# Fitting a minibinder to Sui m 13

The starting design is an 82-residue minibinder that lays its β-sheet, a helix and its C-terminal tail against Sui m 13, an allergen from decapod crustaceans.

Target: MAQFEGKYKHDRDENFEAFLEKIGTNFVMRKMASKAKPSIEVKIEGDTWTVQVVAAVKTVTMKFKLGEETEIDTQDGKIKVIFGLEGNKLTQRPADTQNSKAVLVEREFTGEGINQKMTHLSSGAVGMRCFVRA

Starting design: QKAKLIKEKIFYVKDSDGDKYKFLIELFEDPGKLVITIENENGRKAREIFDFDEEEFPELLKENFPEILLKLAKAFSHIFTF

The binder's sheet and helix cover the target's helical F27, V28, M29 and M32 and its loop residue V57. Binder D15, D17 and D19 form salt bridges with target K58, while the terminal F82 nestles among hydrophobic side chains. All structures and binding outcomes here are computed, and none has been tested experimentally. Each design is compared with the parent sequence, the best one up to that point.

## The sheet and its neighboring loops

Is binding diminished in the Q1G/Y21F design? No, it is predicted to be enhanced. Binder position 1 makes no lasting contact either way. On strand 2, Y21 touches target V57, while F21 also reaches K58. Dropping the hydroxyl may suit these nonpolar carbons, though neither substitution is tested alone. Both enter the parent sequence.

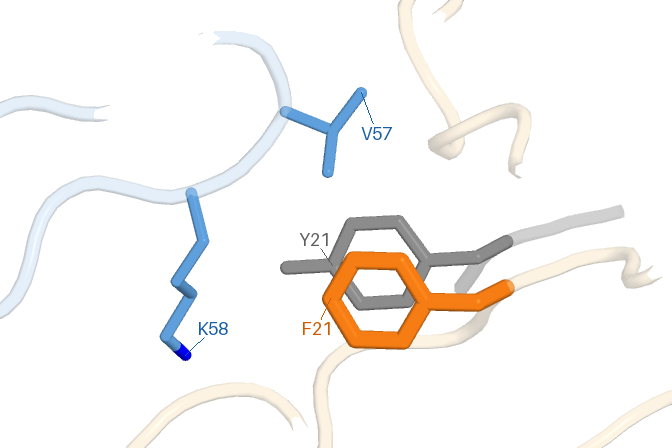
Y21F beside target V57 and K58, with the old side chain gray, the new one orange and target residues blue. Here and below, any dashes link polar atoms that lie close in one sampled model; the text counts only contacts that most of the models share.

Does F50L/H78Y affect how the binder holds its target? It seems to: modelled binding improves, and both substitutions are kept. On strand 4, leucine retains target K31 and K35 but trades M32 for V28. The larger loop residue Y78 adds target Q75 to D73 and T74, and binder S16 hydrogen-bonds to D73. Either change could be responsible.

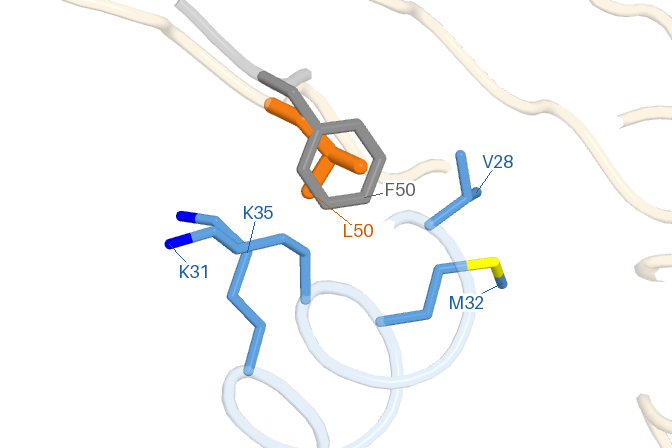
F50L with target V28, K31, M32 and K35.

What is the expected affinity change for R44W? A decrease. On strand 4, arginine donates a hydrogen bond to the backbone of target A56, whereas tryptophan only grazes A56 and V57. A bulky, rigid ring probably fits this loop poorly.

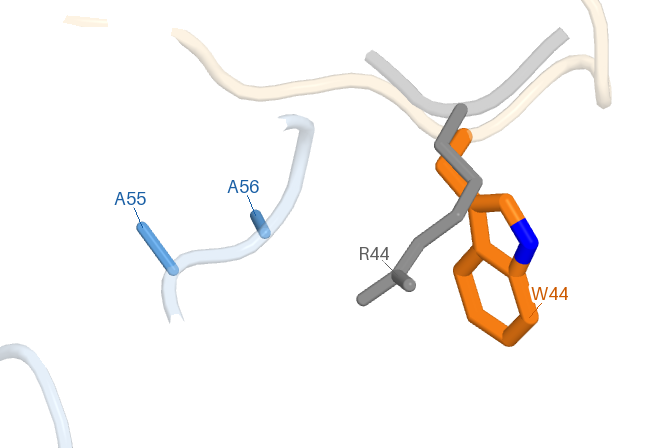
R44W near target A55 and A56.

Is F21R/A46R a good or bad idea for binding? A bad one: predicted binding drops sharply, and no reliable pose emerges. In the parent sequence, both strand residues rest against target V57. Two long cations plausibly suit neither that valine nor the positive K58 beside it.

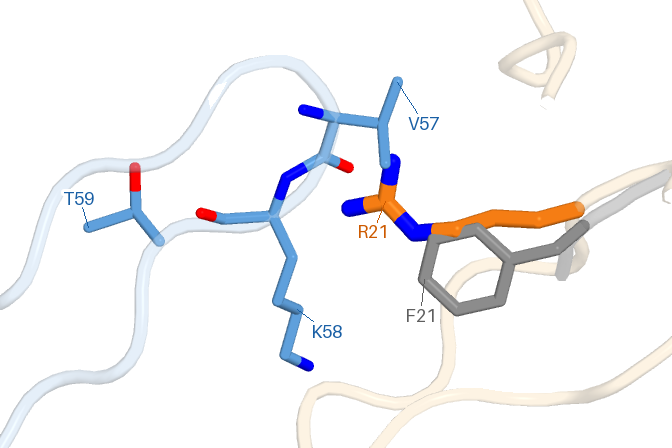
F21R laid onto the earlier pose, with target V57, K58 and T59.

## Around the target's helix and V57 loop

Does binding drop with A75P/F76W? No, it holds steady in the prediction, so the parent sequence stays. In the binder's helix, A75 skims target M29, while proline contacts target Q75. Tryptophan keeps V57 and exchanges M32 for M29, apparently rearranging the packing without net gain.

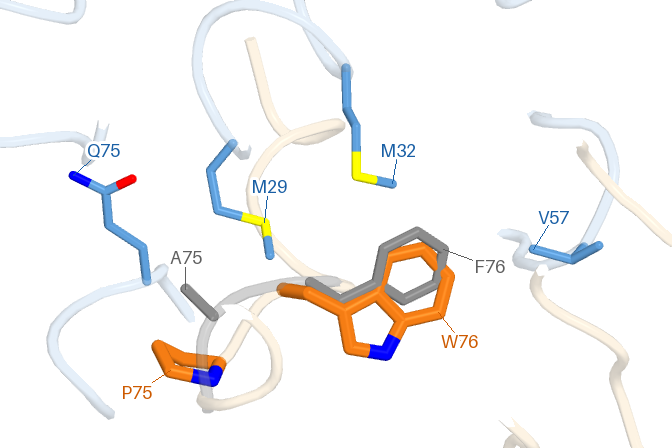
A75P and F76W with target M29, M32, V57 and Q75.

Should I38V/L50F go into affinity maturation? No, it is predicted to undermine binding. On strand 3, valine still touches target V57, but with one carbon fewer. Restoring F50 swaps target V28 back for M32. Looser packing at either site could explain the decline.

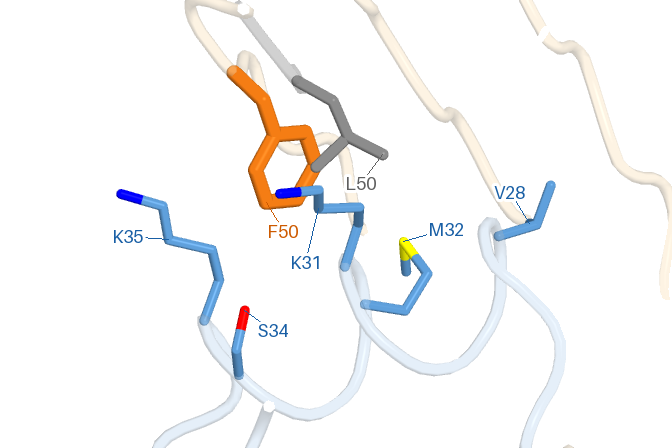
L50F with target V28, K31, M32 and K35.

Is binding diminished in the R44L/K71G design? No, it is computed to be about the same, and neither substitution is kept. Leucine gives up the hydrogen bond to target A56, and the helix's G71, like the lysine before it, hardly meets target N26. Binder E56 gains contact with target F27. The hydrogen bond may be dispensable, or its loss may be offset.

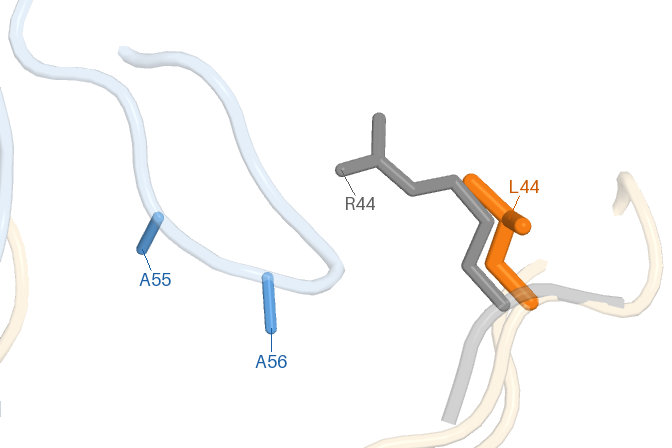
R44L near target A55 and A56.

## The tail and the strands

Does F21V/F82M affect binding? It seems to: predicted binding weakens. The short V21 loses hold of target V57 and K58. In the tail, methionine retains target F16 and M118, adding F19 and a backbone hydrogen bond to Q116, but loses L20, I23, V103 and V105. Both rings appear to fill space usefully, though their contributions cannot be separated.

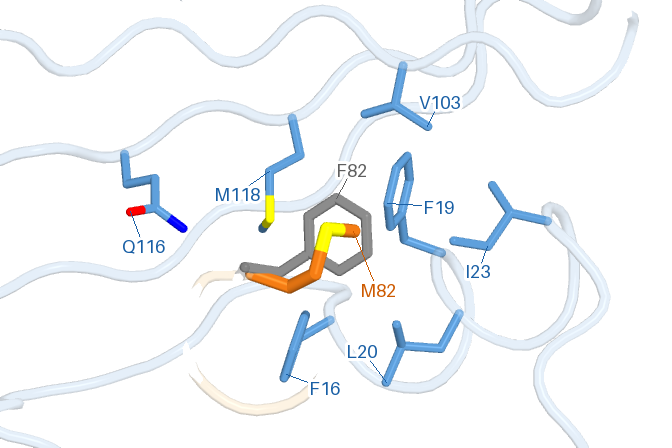
F82M among target F16, F19, L20, I23, V103, Q116 and M118.

What affinity change is expected for R44K/F52L? None to speak of, so the parent sequence stands. Lysine also lacks arginine's hydrogen bond to target A56. The loop's L52 reaches target F27, where F52 had no stable contact, and binder E56 gains a salt bridge to target K31. Small gains and losses may cancel.

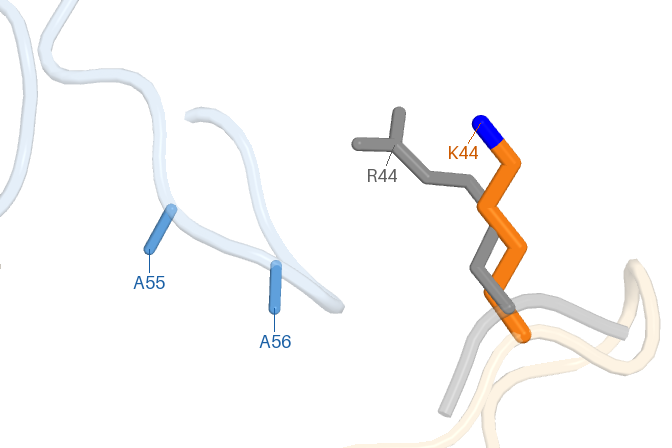
R44K near target A55 and A56.

Is S16K/F21W a good or bad idea? A bad one: modelled binding falls steeply, leaving no trustworthy pose. In the parent sequence, the loop's S16 hydrogen-bonds to target D73, and F21 lies against V57 and K58. Either larger replacement might crowd its site, but without a pose that remains conjecture.

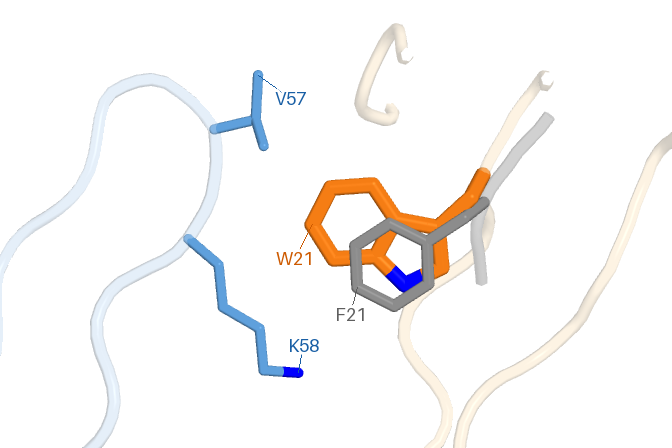
F21W beside target V57 and K58.

Does binding drop with I38K? Yes, the predicted drop is large. Lysine still contacts target V57 and even hydrogen-bonds to its backbone, but the binder shifts. Its D15 and D17 lose their salt bridges to target K58, and S16 loses D73. Accommodating a charge here seems to cost more than the new contacts repay.

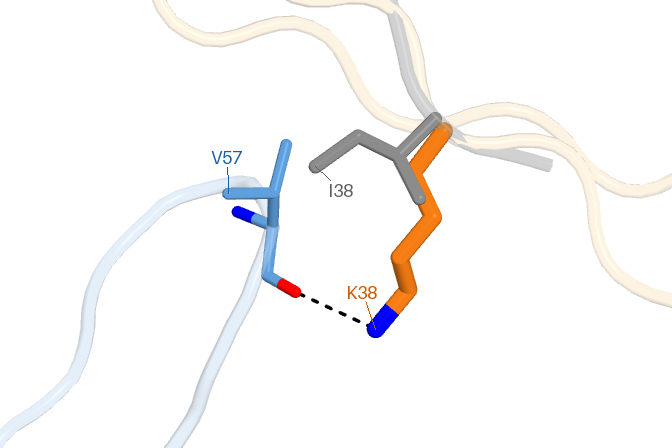
I38K near target V57, with the old binder laid onto the new pose.

## The binder's helix and nearby sites

Should F76E go into affinity maturation? No, it is expected to weaken binding. Phenylalanine spans target M32 and V57, whereas glutamate leaves both and only brushes Q75. Binder S77 also loses target K58. A new salt bridge from binder D17 to target K78 apparently cannot make up for the lost hydrophobic packing.

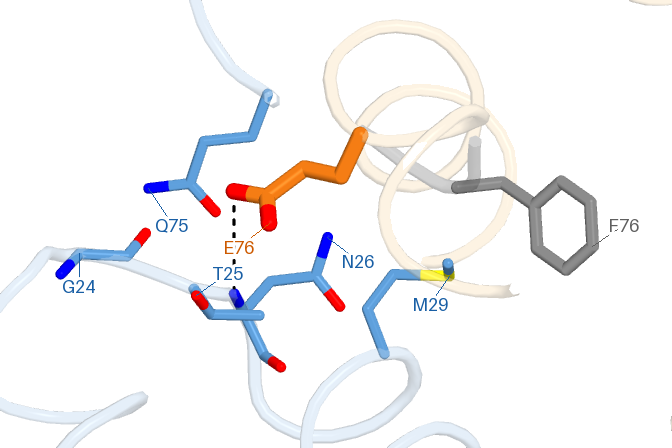
F76E with target N26, M29 and Q75, the old binder laid onto the new pose.

Is binding diminished in the K71E design? No, it is predicted to be enhanced, and E71 joins the parent sequence. Lysine scarcely reaches target N26, while glutamate settles against it, and binder Y78 gains target V60. A carboxylate can accept a hydrogen bond from asparagine's amide, which may explain the preference.

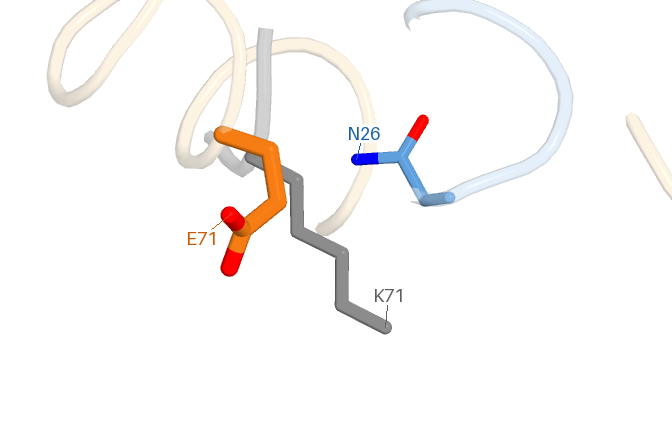
K71E beside target N26.

Does L72F/F76Y affect binding? It seems to: computed binding improves, and both substitutions carry forward. F72 adds target V28 to leucine's M29 and M32, while Y76 keeps V57 but releases M32. Binder E48 and L50 now meet M32, and L69 meets V28. The pair probably covers the target's hydrophobic helix more fully.

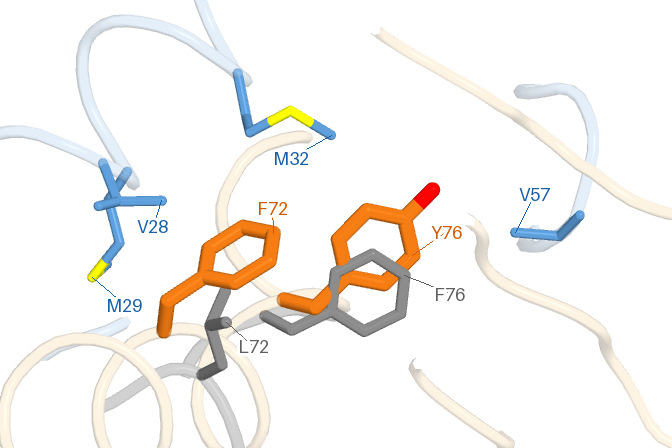
L72F and F76Y with target V28, M29, M32 and V57.

What is the expected affinity change for I38D? A large decrease, with no dependable pose. Isoleucine's nonpolar contact with target V57 is replaced by a short, charged side chain that is costly to strip of water. Together with I38K, this suggests that the site rejects either charge.

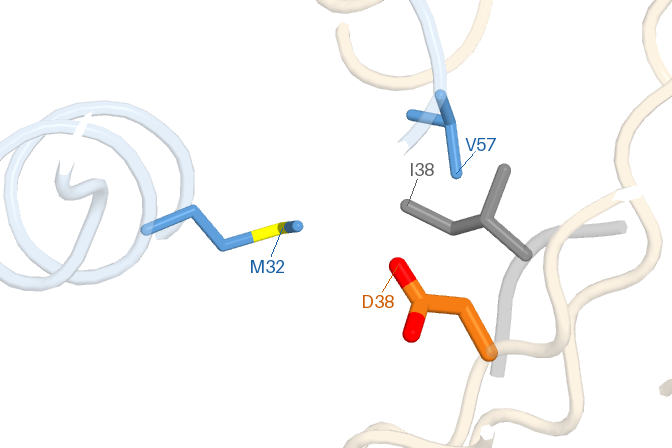
I38D with target M32 and V57.

Is I79M a good or bad idea for binding? A good one: predicted affinity rises, and the substitution is kept. In the binder's tail, isoleucine touches target M32 and A33, while methionine touches M29 and A33. Its flexible, unbranched chain may follow the helix surface better, although the contacts alone do not settle why.

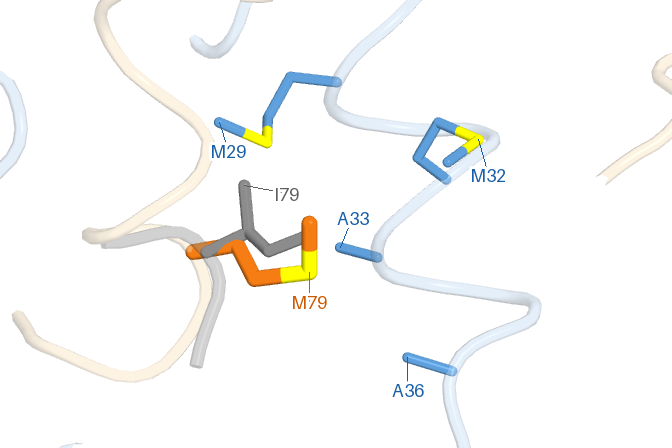
I79M with target M29, M32, A33 and A36.

## The assembled interface

The best design carries Q1G/Y21F/F50L/K71E/L72F/F76Y/H78Y/I79M. It is predicted to bind far better than the starting design, with a confidently modelled interface.

Final design: GKAKLIKEKIFYVKDSDGDKFKFLIELFEDPGKLVITIENENGRKAREILDFDEEEFPELLKENFPEILLEFAKAYSYMFTF

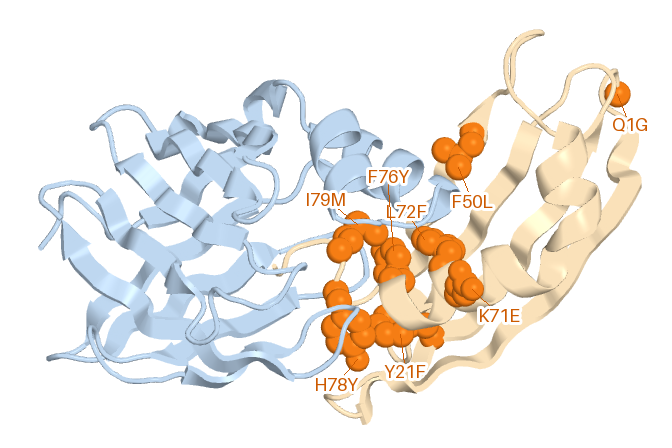
The final complex, target pale blue and binder pale orange, with side chains that differ from the start as orange spheres.

The predictions favor broad hydrophobic coverage of the target's helix from V28 to A33, supplied by binder L50, F72 and M79. Around target V57, they favor phenylalanine at binder position 21, isoleucine at 38 and an aromatic ring at 76. In the tail, Y78 lies along target D73 to Q75, and F82 fills the pocket lined by F16, L20, I23 and M118. Several of these preferences rest on paired substitutions.

Polar contacts frame this core. Binder E71 hydrogen-bonds to target N26, S16 does so to D73, and D15, D17 and D19 pair with K58. Position 44 appears to tolerate lysine or leucine, but not tryptophan.

Above all, the predictions argue against charge at binder position 38, and they also disfavor glutamate at 76. Every design that replaces F21 with valine, arginine or tryptophan fares worse as well, though each carries a second substitution.